Biochemist: The target is a methyltransferase type 11 domain-containing protein from Marispirochaeta: MLLTELNLKMLNLEARKFTDAIIGHLPLKSGQKVADIGAGGGAFTLPLARTVGAAGEVYAVDTDSHRLAYIARTARRAGLSNQIILVLGDTDDCLIPEDSVDLVFSRNSFHHLDNPNTYFSSVRRALKPGGAVAVIDHDGSRGWMPKHGHSTPPERISRVLEGTGFRFSERITQIPGQSFQIFLK

The starting design is a 70-residue minibinder: MIRKFILLLKDAPPDESIVDIFIDDANNKDGKVYVRVGPYRFYARNDEEALEVARDIYSEYDEIEIVEVD

Computed backbone of the complex, before any changes:
Amino acid sequence: MLLTELNLKMLNLEARKFTDAIIGHLPLKSGQKVADIGAGGGAFTLPLARTVGAAGEVYAVDTDSHRLAYIARTARRAGLSNQIILVLGDTDDCLIPEDSVDLVFSRNSFHHLDNPNTYFSSVRRALKPGGAVAVIDHDGSRGWMPKHGHSTPPERISRVLEGTGFRFSERITQIPGQSFQIFLK
Amino acid sequence: MIRKFILLLKDAPPDESIVDIFIDDANNKDGKVYVRVGPYRFYARNDEEALEVARDIYSEYDEIEIVEVD
């Protein structure tokens, strides 16, 4: 567990650069339910939980049970356990119950999907009517970590989302090196 | 359709040594289960996975036993 925790701490440090700015642009209100897809070490899970408050919920979704366990322990230390539901997802299915959330938040996870159309069909089922999806990924414009090949052209993201029944709503341009697009169910 | 287990944390203080686990499949069309482990809640694909995650949540303890409760 110690090596896993060190890796998750490093993931959380990377994510902190723009956390407040990203959350500030989300269509998310106190009391709502939000999913954090590819939650990792919980860098966004905890701020999202603070944003939705005690009347809301965060579904932290990851395929790695050790990451989810780390989030659980961190949430307990922060007093946020009651607002967080862990979801052990699949590579092709978020496994969130149907009609459960108002917003799905996906940051730096899109480029890992082998079957993004299948995955976002499962996301569409998890969303309540009128729900939204926010997708953020490295866009390749700044060469951020170019040796890792972890970027996605923004138009590929919109093609997948629209192809699975979502409608493009807006693009937020304030996050350097990353596309940030919001889609509606 | 609720199944109960106990996480016994043998190296924890006596007032923290027992954690209830509830696994509920009543409202899941796809065979997934809703799990509560103490204050934590999660969804898993089945009971085996649920218990694995429950153990991981409490992995800071060295001596963990899971006991099914009828």

Where do they meet?

Structural biologist: The structures and binding effects here are all computed, not measured. The binder's fourth strand pairs with a target strand, making backbone hydrogen bonds to target Leu86 and Leu88. The binder's helix lies against the target helix bearing Ser65, Ala69 and Ala72, and basic binder residues reach target Glu57, Asp90 and Glu98.

Biochemist: What does Arg41Glu + Arg45Ser do in the binder?

Structural biologist: Arg41, on the pairing strand, forms a salt bridge with target Glu57, rests on Ile85 and hydrogen-bonds to the backbone of Asn82 and Leu86. Arg45, in the following loop, pairs with target Asp90 and touches Leu95. The variant is expected to reduce affinity, and it has no reliable modelled placement. Losing positive charges near target carboxylates is a likely cause, though the substitutions' effects cannot be separated here.

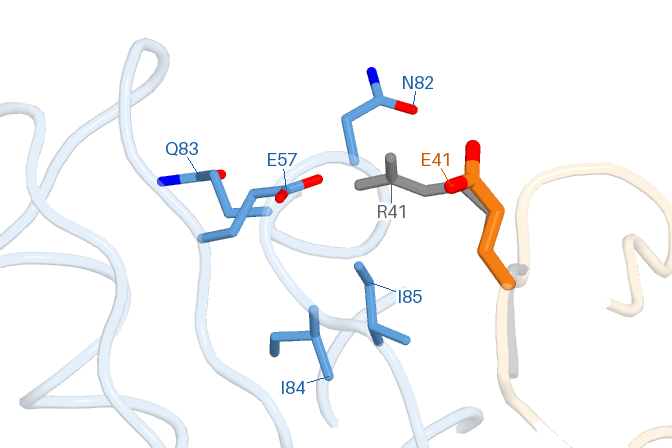
Arg41Glu is overlaid on the earlier pose near target Glu57, Asn82 and Ile85, with the old side chain gray, the new one orange and target residues blue. Here and below, any dashes link polar atoms that lie close in one sampled model; the text goes by what most predictions agree on, which may be fewer bonds.

Biochemist: What about Val53Ala?

Structural biologist: Val53, on the binder helix, only grazes target Ser65 and Leu88. Predicted affinity is about the same, so the starting sequence remains the working design. Alanine makes no lasting contact, and the binder sits differently. Valine probably contributes little at this stage.

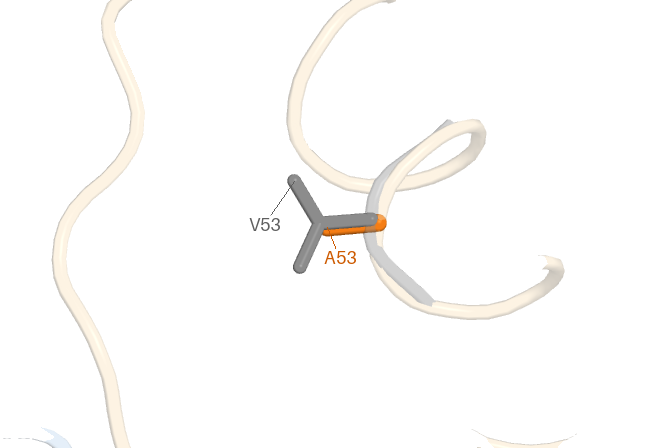
Val53Ala is shown with the old binder overlaid on the new pose.

Biochemist: How does Phe42Glu fare?

Structural biologist: Phe42, in the pairing strand, lies against target Leu86. This substitution is expected to reduce affinity. The variant's binding position is uncertain, but a carboxylate is plausibly a poor neighbour for leucine, since burying a charge costs favorable interactions with water.

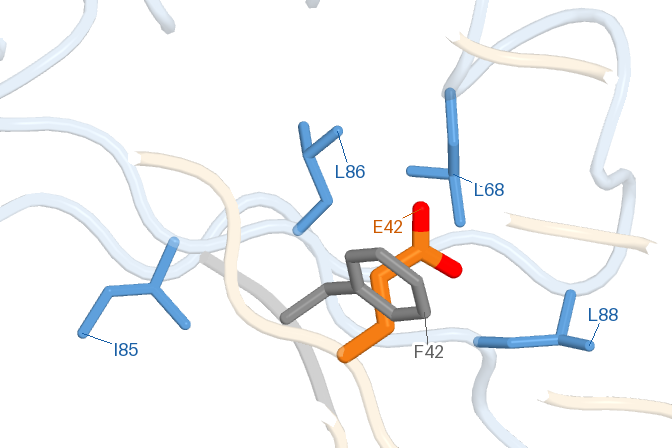
Phe42Glu is shown with target Leu68, Ile85, Leu86 and Leu88.

Biochemist: And Asn28Gly + Lys29Ser?

Structural biologist: Both sit in a binder loop, where Asn28 has no stable target contact and Lys29 forms a salt bridge with target Glu98. Together the substitutions are expected to enhance affinity, and they enter the working design. Neither new residue holds on to the target, so the contacts do not explain the gain. Glycine might ease the loop's turn, but neither change is tested alone.

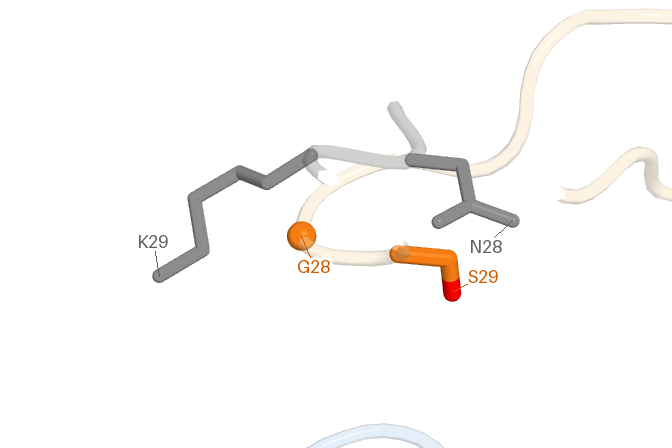
Asn28Gly + Lys29Ser is shown with the old binder superimposed on the new pose.

Biochemist: What happens with Arg45Gly?

Structural biologist: This removes the side chain that pairs with target Asp90 and leans on Leu95. A large reduction in affinity is expected, and no dependable binding arrangement emerges. Arginine probably matters for both its charged tip and its long nonpolar stem, and glycine may also loosen the loop.

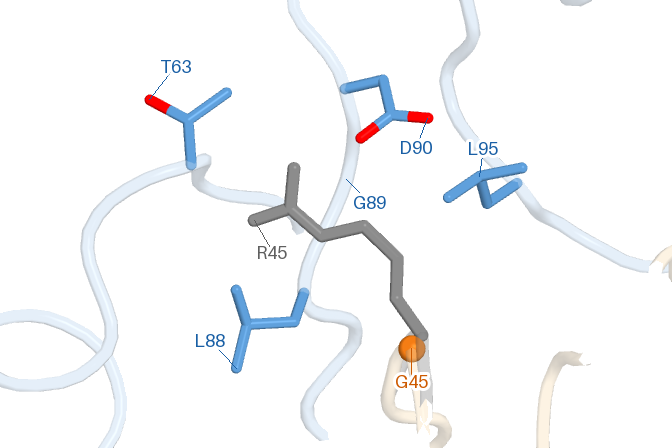
Arg45Gly is shown with target Thr63, Leu88, Gly89, Asp90 and Leu95.

Biochemist: What does Ile57Val do?

Structural biologist: Ile57, on the binder helix, nestles against target Ala69 and Ala72. Shortening it is expected to reduce affinity. Valine merely brushes target Ser65, and binder Tyr43 loses its backbone hydrogen bond to target Leu88. The small alanines seem to need a partner with enough reach, and losing that support may disturb the strand pairing.

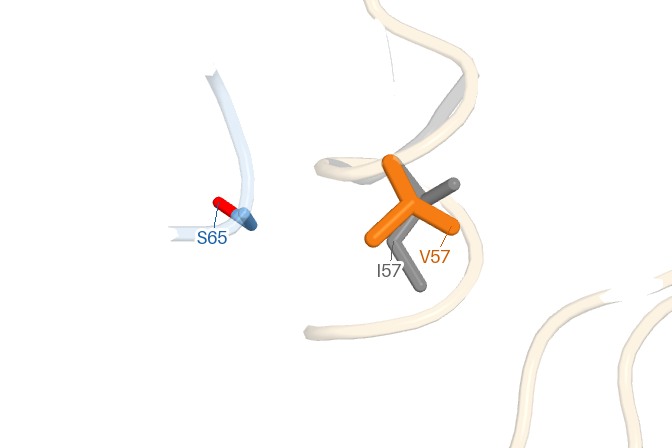
Ile57Val is shown near target Ser65, with the old binder overlaid on the new pose.

Biochemist: How about Tyr43Phe?

Structural biologist: Tyr43 covers target Ile85, Val87 and Pro97 while its backbone pairs with Leu86 and Leu88. Removing the hydroxyl is expected to reduce affinity. Phenylalanine keeps these contacts except for Val87, and binder Arg45 gains a hydrogen bond to the backbone of target Gly89. The lost packing may account for the decline.

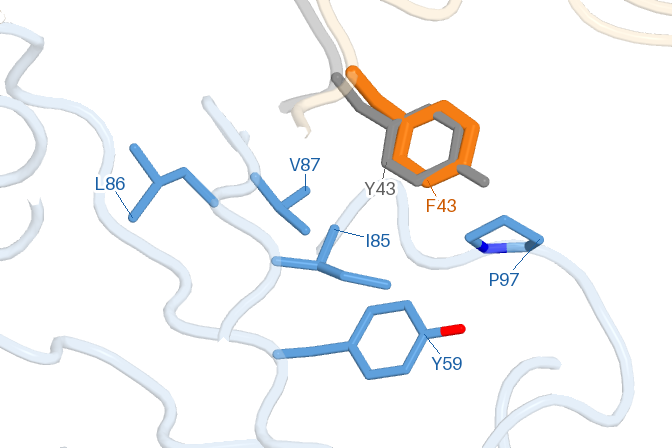
Tyr43Phe is shown with target Tyr59, Ile85, Leu86, Val87 and Pro97.

Biochemist: And Glu49Tyr?

Structural biologist: Glu49, on the binder helix, rests against target Leu88. The variant is expected to enhance affinity greatly and becomes the working design. Tyrosine also touches Leu88, and binder Val53 now settles against that leucine too. Better nonpolar packing could be responsible, as could removing a negative charge from a binder facing target Asp90 and Asp93.

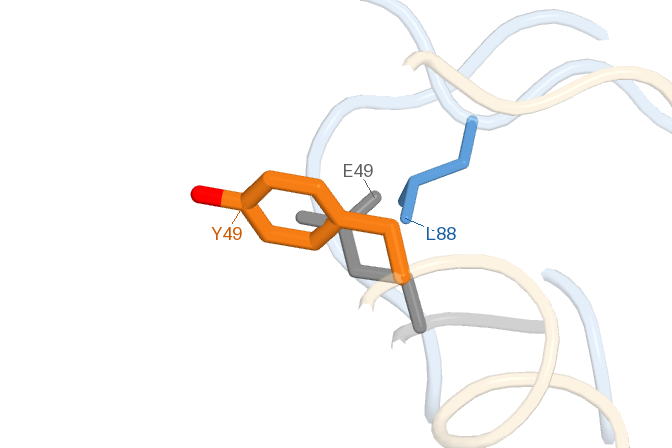
Glu49Tyr is shown beside target Leu88.

Biochemist: What does Tyr49Lys do at that same position?

Structural biologist: It replaces the ring lying on target Leu88. A further enhancement of affinity is expected, so lysine is carried forward. It keeps the Leu88 contact, presumably through its methylene chain, so a ring appears unnecessary. The progression from negative to neutral to positive suggests that charge matters near the target's acidic loop, although no salt bridge from Lys49 is modelled.

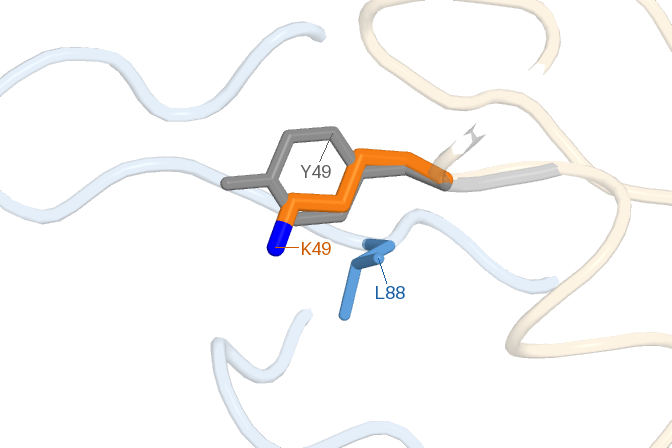
Tyr49Lys is shown beside target Leu88.

Biochemist: How does Phe42Met fare?

Structural biologist: Phe42 still sits on target Leu86. Methionine is expected to enhance affinity and joins the working design. It preserves that contact, while binder Val53 gains packing against target Ser65. Given the glutamate result, the position seems to favor a nonpolar side chain, and a flexible one may let the neighbouring helix fit better than a rigid ring does.

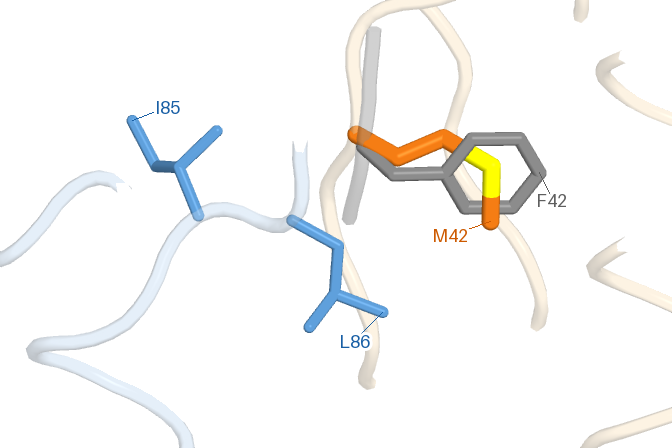
Phe42Met is shown with target Ile85 and Leu86.

Biochemist: What does Tyr43Phe do in this working design?

Structural biologist: Tyr43 now touches target Tyr59 as well as Ile85, Val87 and Pro97. This time affinity is expected to stay about level, and tyrosine is retained. Phenylalanine keeps all that packing and the backbone pairing. Taken with the earlier variant, this suggests that the ring's coverage of the patch, including Val87, matters more than the hydroxyl itself.

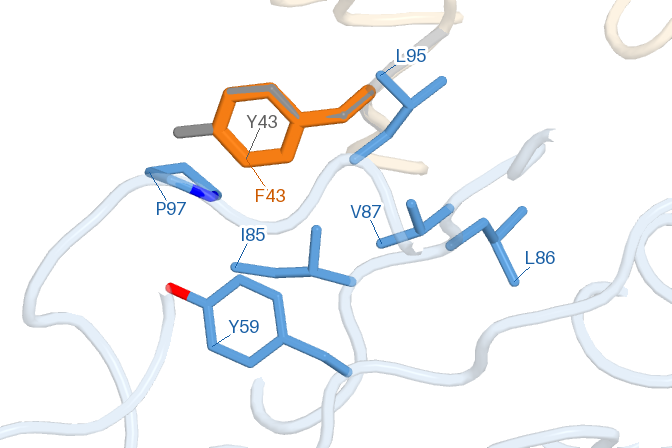
Tyr43Phe is shown among target Tyr59, Ile85, Leu86, Val87, Leu95 and Pro97.

Biochemist: What about Asp70Ser?

Structural biologist: Asp70, the binder's C-terminal residue, has no persistent contact with the target. Little change in affinity is expected, and aspartate stays. Serine finds no partner either, which probably explains the indifference.

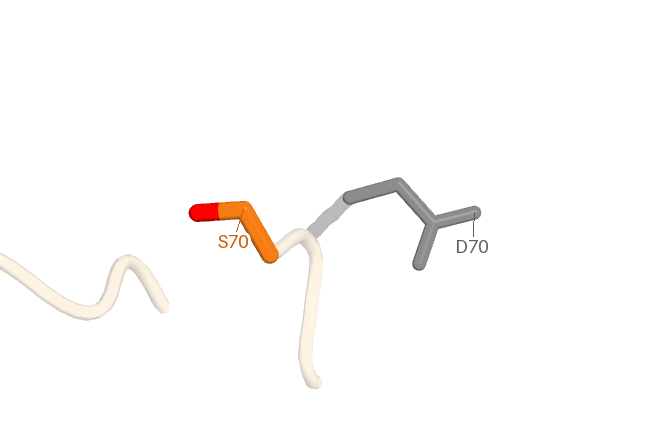
Asp70Ser is shown with no target residue near enough to draw.

Biochemist: And Pro39Phe + Arg41Gly?

Structural biologist: Pro39, in the loop before the pairing strand, touches target Arg76. Arg41 engages target Glu57, Asn82, Ile85 and Leu86 as before. The pair is expected to reduce affinity sharply. Phenylalanine still meets Arg76, but glycine keeps only the backbone bond to Leu86. Losing arginine's side-chain interactions is a plausible cause, and glycine is a poor strand former, but replacing proline may contribute too.

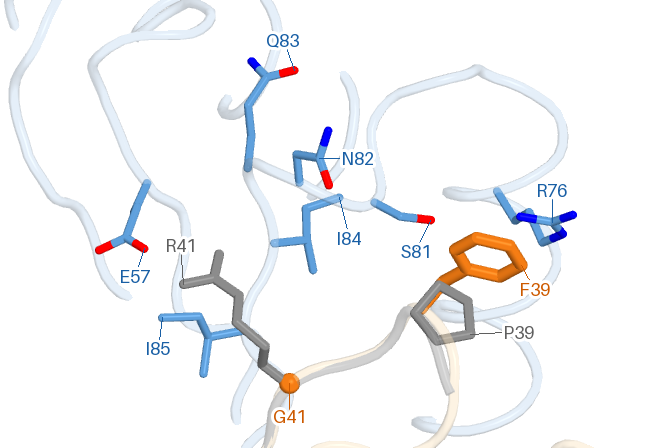
Pro39Phe + Arg41Gly is shown with target residues including Glu57, Arg76, Asn82 and Ile85.

Biochemist: What happens with Lys4Arg + Glu52Lys?

Structural biologist: Lys4, on the binder's first strand, has no regular target partner, while Glu52, on the helix, touches and hydrogen-bonds to target Ser65. Predicted affinity hardly moves, and neither substitution is kept. Arg4 remains unengaged, and Lys52 makes the same kinds of contact with Ser65. A serine hydroxyl can donate or accept a hydrogen bond, which may be why either charge fits.

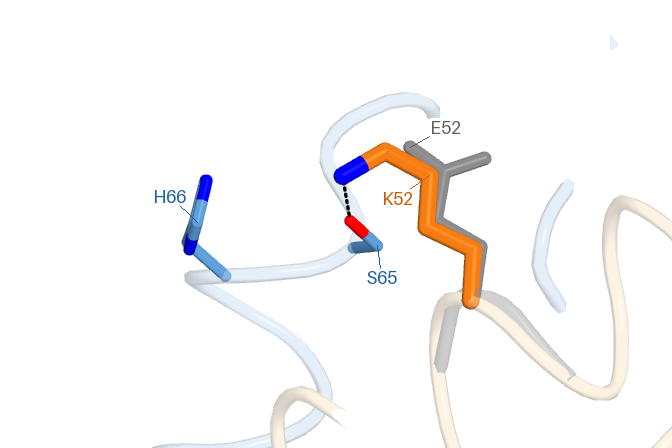
Glu52Lys is shown with target Ser65 and His66.

Biochemist: How about Val53Leu?

Structural biologist: Val53 now lies against target Ser65 and Leu88. Leucine is expected to leave affinity much the same, so valine stays. The larger side chain also reaches target Leu68, Ala69 and Leu86, but binder Asp56 loses its packing on target His66. The gain and loss may offset each other.

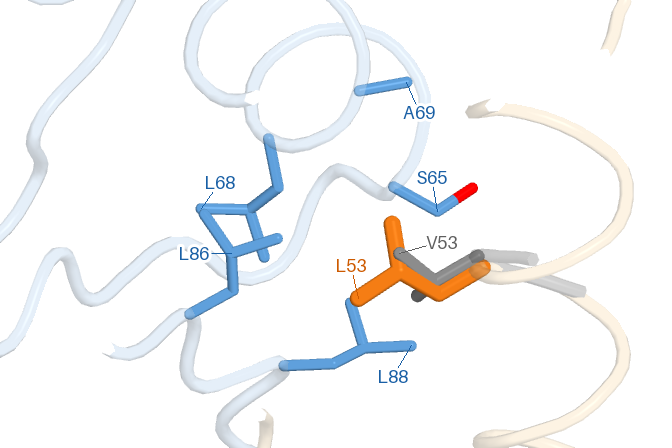
Val53Leu is shown with target Ser65, Leu68, Ala69, Leu86 and Leu88.

Biochemist: What does Asp56Thr do?

Structural biologist: Asp56, on the binder helix, touches and hydrogen-bonds to target Ser65 and His66, and its backbone bonds to Arg73. No appreciable change in affinity is expected, and the working design keeps aspartate. Threonine gives up the hydrogen bonds to Ser65 and His66 but still touches both, adds Ala69 and keeps the Arg73 bond. Extra packing may compensate for the polar interactions.

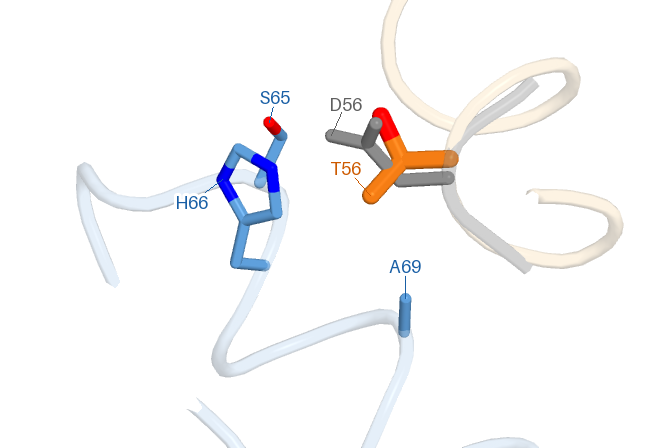
Asp56Thr is shown with target Ser65, His66 and Ala69.

Biochemist: Which design comes out best overall?

Structural biologist: The one carrying Asn28Gly + Lys29Ser + Phe42Met + Glu49Lys. Its interface is confidently modelled, and together these substitutions are expected to enhance affinity greatly over the start. Its sequence is: MIRKFILLLKDAPPDESIVDIFIDDANGSDGKVYVRVGPYRMYARNDEKALEVARDIYSEYDEIEIVEVD

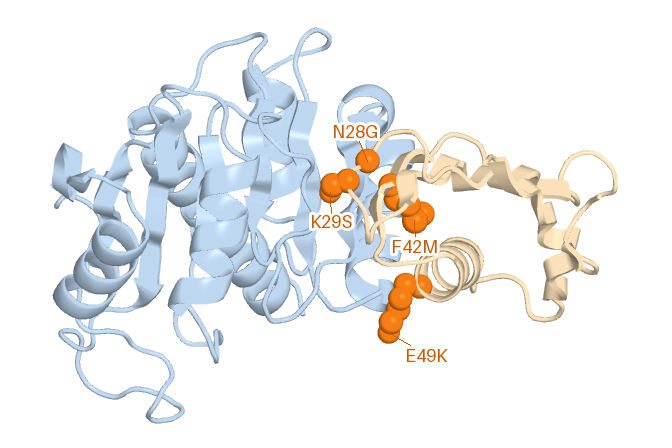
The whole final complex is shown with the target pale blue, the binder pale orange and side chains that differ from the start as orange spheres.

Biochemist: So what does this target want from a binder?

Structural biologist: The predictions favor a strand whose positions 41 and 43 pair with the backbone of target Leu86 and Leu88, flanked by positive charge: binder Arg41 for target Glu57, and binder Arg45 for target Asp90 and Asp93. The evidence is firmer for Arg45, since Arg41 is never changed alone. Between them, the favored residues are a flexible, nonpolar methionine at 42 and an aromatic ring at 43 over target Tyr59, Ile85, Val87 and Pro97, with tyrosine the safer choice.

On the binder helix, the predictions favor lysine over tyrosine over glutamate at 49, beside target Leu88, and isoleucine at 57, against target Ala69 and Ala72. Binder Gly28 and Ser29 are favored as a pair, while positions 4, 52, 53, 56 and 70 tolerate the substitutions tried. The models argue against removing the flanking arginines, placing glutamate at 42 or 49, or shortening Ile57.